Target, a DNA-binding protein from Mesorhizobium: MKVKLSKISEAALAKLAVTEGSPYQLELSSKMLNSLVLRGLAVRDGETTGMTAQYTTTYKISESGEAALALVRGAKS

Starting design, an 88-residue minibinder: SAADLPPLSERDRRALAERMQRLAAELDREREPDVRDDVRQMREVIAGIRAWLAAESDDRPVIERLAQRLFDLDKSRKRKLRRVRRRQ

Predicted complex (target, then binder):
Amino acid sequence: MKVKLSKISEAALAKLAVTEGSPYQLELSSKMLNSLVLRGLAVRDGETTGMTAQYTTTYKISESGEAALALVRGAKS
Amino acid sequence: SAADLPPLSERDRRALAERMQRLAAELDREREPDVRDDVRQMREVIAGIRAWLAAESDDRPVIERLAQRLFDLDKSRKRKLRRVRRRQ
Repeated sequence: MKVKLSKISEAALAKLAVTEGSPYQLELSSKMLNSLVLRGLAVRDGETTGMTAQYTTTYKISESGEAALALVRGAKS
Repeated sequence: SAADLPPLSERDRRALAERMQRLAAELDREREPDVRDDVRQMREVIAGIRAWLAAESDDRPVIERLAQRLFDLDKSRKRKLRRVRRRQ
């Protein structure tokens, strides 16, 4: 199955490839970040609900996320 | 409801303290007049969050309300900053 990433999801994944952090630090919605986790493209540590999670829950790119990003970037070249 | 959320873990308390320190440092470097009131109010909220942590409080609704207010103020600040950048 081919990797399908919207422009918004690709941009979010690209931010995660450079740095890990909270939704606040990444300037990404929890909704976007949690969707990447659901797809196996990111890893989450912390709560998914509550406003403190904007600052305390951390996300980082997974190995699958790195591979997906590389494939999308290679396909565009 | 905030009352239904679990107590904030020790890991989360440390993360919150670290994030508040980093945000406070960022705010100390902010020079844009259009966000001056936002910055002032954010500092007050950060002080409240720090006090909550120092007191070792377990009042989850309070910390959620403080986090919500901080989030809203930061969103307003960033919106204003984007507007300033476009005025070049």

The site centers on the target's helical residues M51, T52, Q54, Y55 and T56. Around them lie Y24 in another helix, D45 and T58 in strands, and E47, T49 and G50 in loops. The binder meets this surface mainly with helices 1 and 3. All structures and outcomes here come from prediction, not measurement. Each design is built on the running best and compared with it. Mutated positions belong to the binder, and the residues they contact belong to the target.

The first design is D74R, in helix 3, where the aspartate only grazes target Y24. Computed binding is essentially unchanged, and the mutation is not kept. The arginine hydrogen bonds to the Y24 backbone and packs against Y24 and E27, but these peripheral contacts seem to add little.

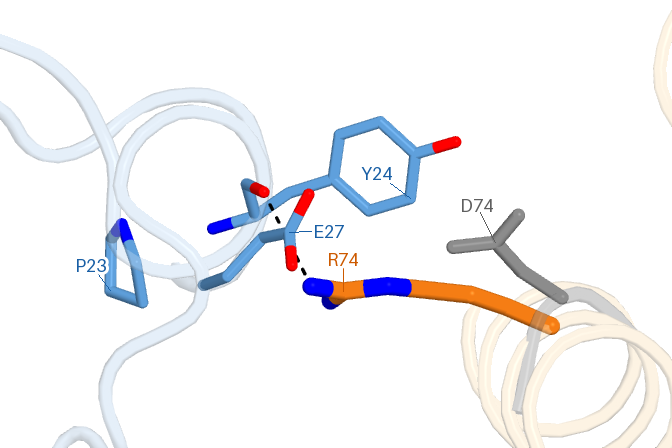
D74R beside target P23, Y24 and E27, with the old side chain in gray, the new one in orange and target residues in blue. Here and below, any dashes link polar atoms that lie close in one sampled model; a bond that most other predictions lack is treated as absent in the text.

E64P replaces a helix 3 glutamate that rests on target G50 and hydrogen bonds to T52 and the M51 backbone. The calculation strongly disfavors it and finds no reliable pose. Proline cannot make the glutamate's side-chain hydrogen bonds, and it may also distort the helix.

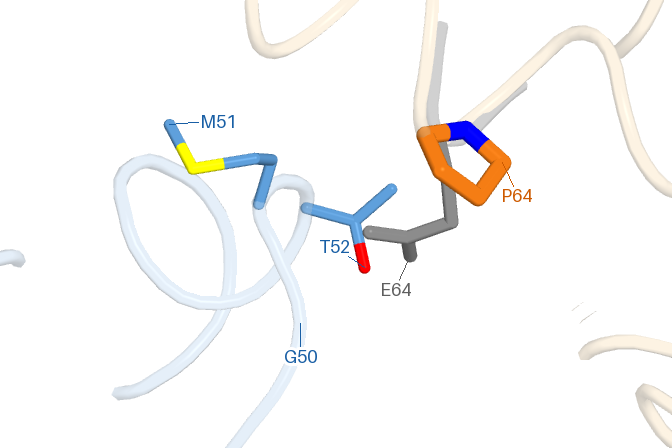
E64P overlaid on the earlier design's pose, with target G50, M51 and T52.

E26L/E64Y changes the same glutamate along with E26, which lies in helix 1 and brushes target Y24. Predicted binding is far weaker, and the complex has no dependable placement. Losing the E64 hydrogen bonds is a plausible cause, though the two mutations cannot be separated.

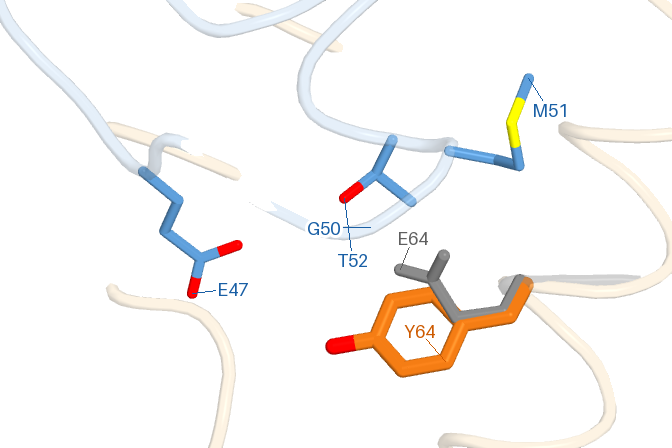
E64Y overlaid on the earlier design's pose, with target E47, G50, M51 and T52.

A15L enlarges a helix 1 alanine that packs against target T56. The modelled interface improves, and this design becomes the running best. Leucine also sits on T56 and probably covers more of the threonine's nonpolar surface. The gain comes even though binder R11 loses its hydrogen bond to the T56 backbone and binder R19 stops packing on Y55.

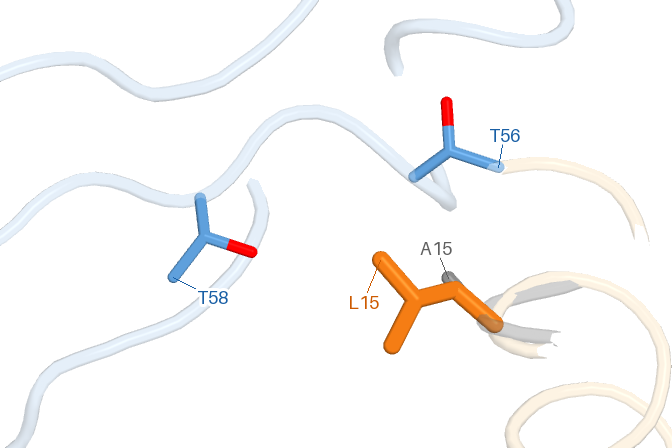
A15L with target T56 and T58.

R11Y/L70R alters both contact helices. R11 packs against target D45, forms a salt bridge with it and hydrogen bonds to its backbone, while L70 lies against target Y55. Computed binding goes down sharply. The tyrosine finds no stable partner. R70 packs on Y55 and hydrogen bonds to it, but binder F71 loses its backbone hydrogen bond with that residue. The cost could come from removing the charge that pairs with D45, from placing a charge in a nonpolar patch, or from both.

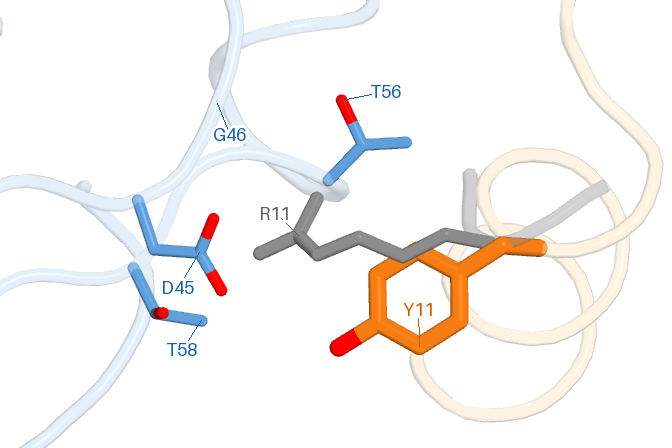
R11Y with target D45, G46, T56 and T58.

E64W puts a large aromatic ring in place of the glutamate that contacts target G50, M51 and T52. The modelled interface deteriorates badly, leaving no trustworthy pose. Tryptophan cannot accept hydrogen bonds as a carboxylate does, and its bulk may be hard to fit here.

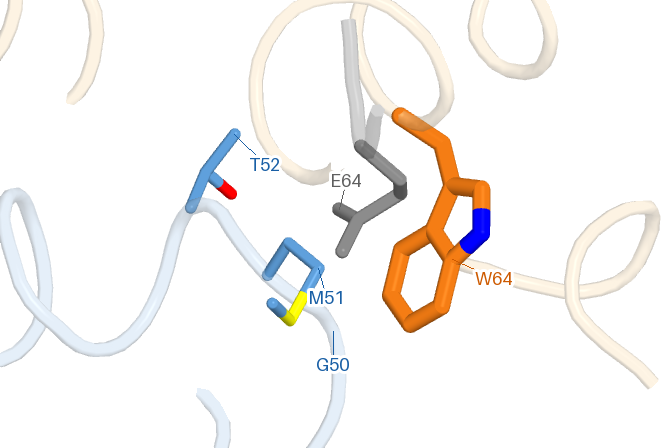
E64W with target G50, M51 and T52.

I63L swaps a helix 3 isoleucine that packs on target T52 for its isomer. Predicted binding holds steady, so I63 stays. Leucine keeps the T52 contact while several neighboring contacts rearrange, which suggests that either aliphatic shape will serve.

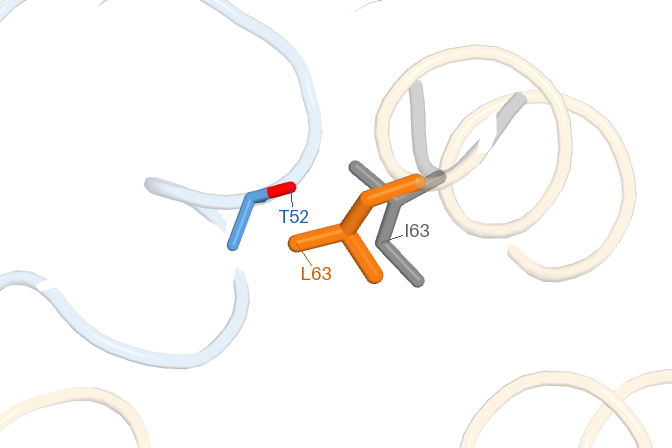
I63L with target T52.

In R19W/K78R, the helix 1 arginine being replaced packs on target Q25 and hydrogen bonds to it and to the backbone of Y55 and T56. K78, in helix 3, is only just within reach of Y24 and E27. The calculation has no clear preference, and neither mutation is carried forward. W19 packs against Y24, Q25 and Y55 and retains the bond to the Y55 backbone, while R78 forms a salt bridge with E27. The new contacts may simply offset the lost hydrogen bonds.

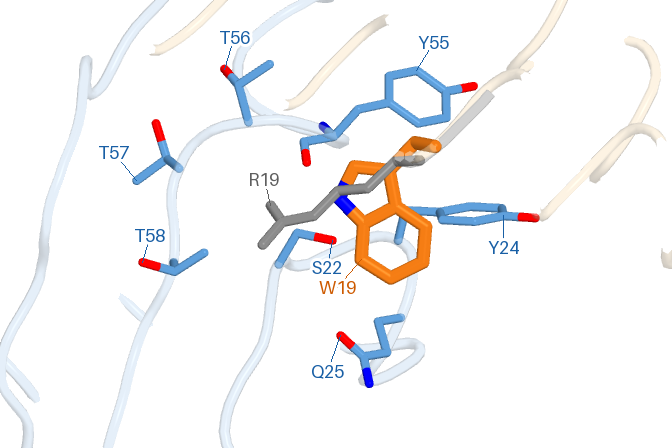
R19W with target S22, Y24, Q25, Y55, T56, T57 and T58.

L15I introduces a β-branched side chain where leucine rests on target T56. Computed binding hardly moves, and leucine is retained. Isoleucine packs on T56 too, so nonpolar size appears to matter more here than branching.

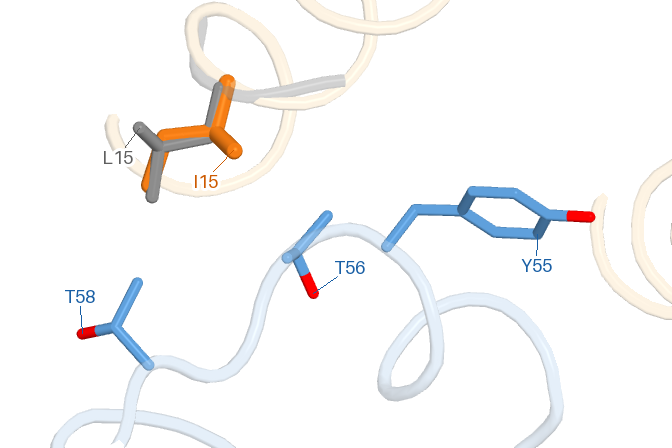
L15I with target Y55, T56 and T58.

R22H/M42L combines a mutation in helix 1, where R22 skims target Q25, with one in helix 2, where M42 has no lasting target contact. Predicted binding is stronger, and the pair enters the running best. H22 hydrogen bonds to Y24, while L42 remains off the interface. Elsewhere in the binder, R11 regains its bond to the T56 backbone, L16 packs on Y55 and R19 packs on Y24. The compact, polar histidine may suit the exposed tyrosine, but L42 could be acting through the binder's fold, so neither gets the credit alone.

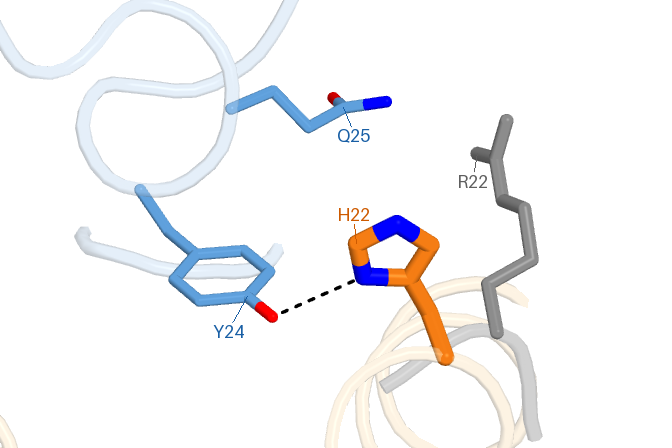
R22H with target Y24 and Q25.

P6A changes a proline in the binder's N-terminal loop that has only a glancing contact with target E47. The modelled interface is about as good as before, and P6 stays. Alanine is just as marginal to E47, so there is probably little to gain or lose.

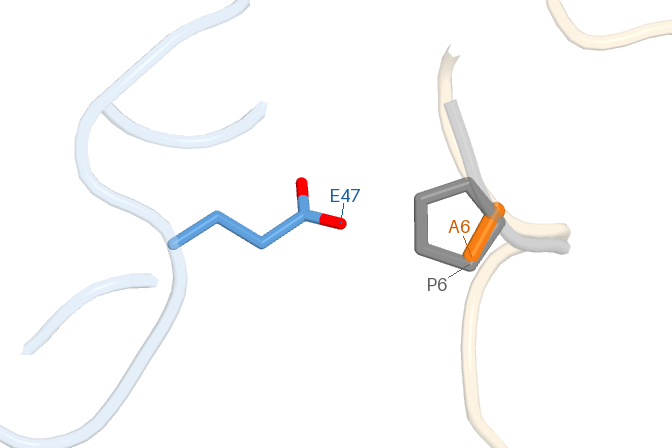
P6A with target E47.

F71W enlarges a helix 3 ring that packs on target M51 and Q54, at a position that also has a backbone hydrogen bond with Y55. Predicted binding is similar, and phenylalanine is kept. Tryptophan preserves these contacts and adds packing on Y24 and Y55. There seems to be room for the larger ring, but the contacts do not explain why it brings no benefit.

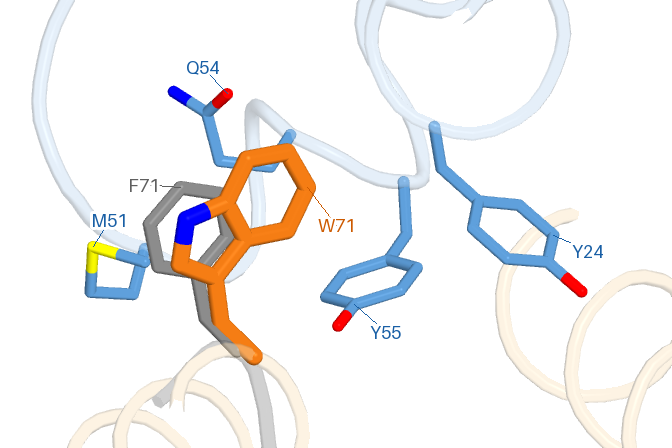
F71W with target Y24, M51, Q54 and Y55.

A67L lengthens a helix 3 alanine that sits against target M51 and T52. This design is disfavored by the calculation and set aside. Leucine reaches Y55 as well, but binder I63 comes off T52, F71 comes off Q54, and H22 loses its hydrogen bond to Y24. The likely reason is that the space is already tight, so added bulk displaces the neighbors.

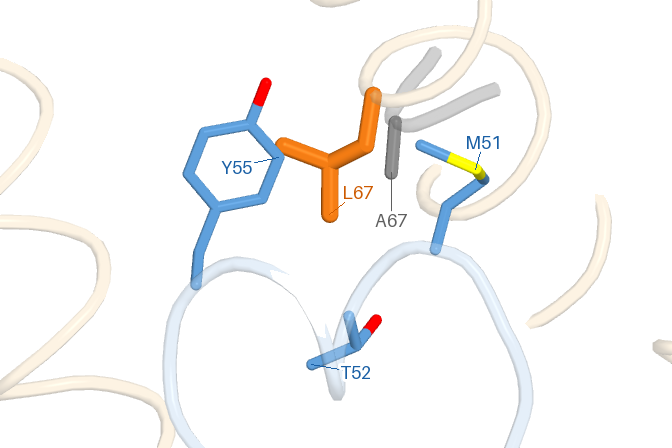
A67L with target M51, T52 and Y55.

R19A trims an arginine that now packs on target Y24, Q25 and Y55 and hydrogen bonds to Q25 and the Y55 backbone. Computed binding goes up, and the mutation joins the running best. Alanine still touches Y24 and Y55. Binder H22 now packs on Y24, L23 gains a backbone hydrogen bond with it, and E64 packs on T52, although K78 loses its salt bridge to E27. A small side chain may let helix 1 settle closer to the tyrosines than arginine or tryptophan allows.

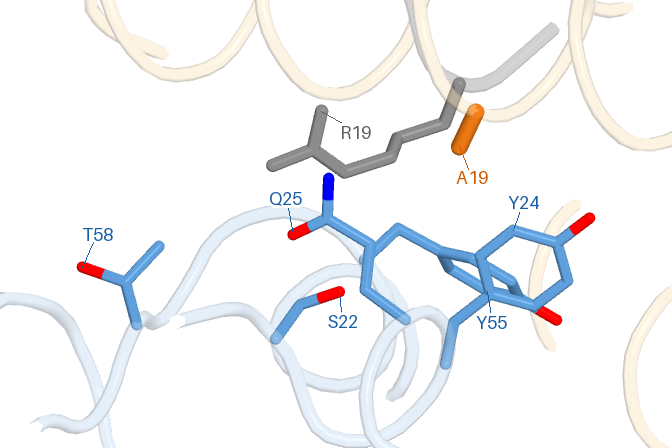
R19A with target S22, Y24, Q25, Y55 and T58.

L15F/E64P replaces the leucine on target T56 and the glutamate that packs on G50 and T52 and hydrogen bonds to M51 and T52. Predicted binding is much weaker, with no convincing pose. E64P had this effect by itself earlier, so the design says little about phenylalanine at position 15.

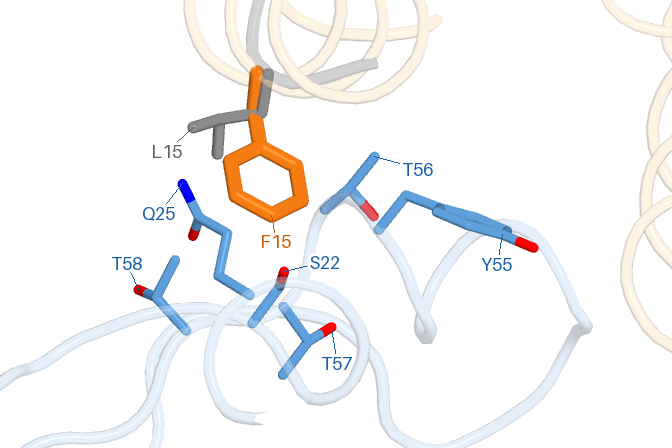
L15F overlaid on the earlier design's pose, with target S22, Q25, Y55, T56, T57 and T58.

E64L substitutes a nonpolar side chain of similar size for the glutamate that hydrogen bonds to target T52 and the backbone of M51 and T52. Computed binding drops steeply. Leucine still packs on G50 and T52, but the hydrogen bonds are gone, as is the one from binder R60 to T52. Because packing survives, the result points to the carboxylate as the important feature, which fits every replacement tried here.

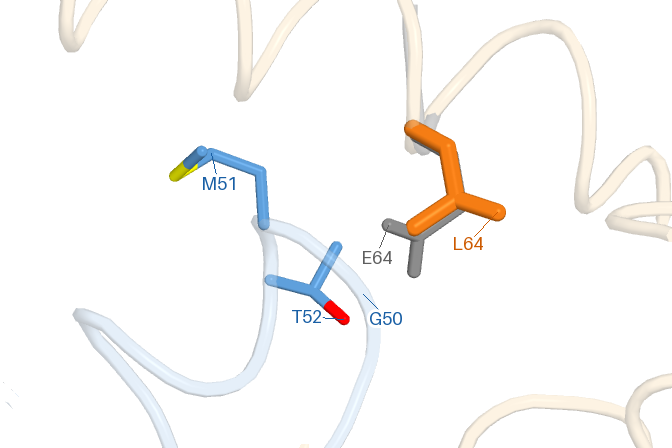
E64L with target G50, M51 and T52.

The best design overall carries A15L/R19A/R22H/M42L. Its modelled interface is confident, and its predicted binding is far stronger than that of the starting design.

Final sequence: SAADLPPLSERDRRLLAEAMQHLAAELDREREPDVRDDVRQLREVIAGIRAWLAAESDDRPVIERLAQRLFDLDKSRKRKLRRVRRRQ

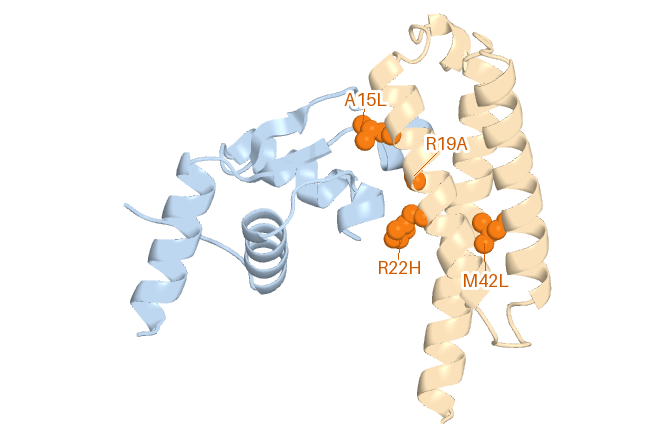
The final complex, with the target in pale blue, the binder in pale orange and the side chains that differ from the start as orange spheres.

For this target, the predictions most clearly favor glutamate at binder position 64, hydrogen bonding to target M51 and T52. Nearby, they favor a small residue at 67, and accept isoleucine or leucine at 63 and phenylalanine or tryptophan at 71. On helix 1 they favor a medium aliphatic side chain at 15 against target T56, and alanine at 19 against Y24 and Y55. Histidine at 22, beside target Y24, is supported only together with L42.

The binder's charge pairs, R11 with target D45 and R60 with target E47, look worth keeping, as does L70 on target Y55, although R11 and L70 were only changed together and R60 was never varied. The mutations to avoid are proline, aromatic or aliphatic replacements at 64, added bulk at 67, and the R11Y/L70R pair. Extra contacts with target E27 at the rim bring no clear predicted gain.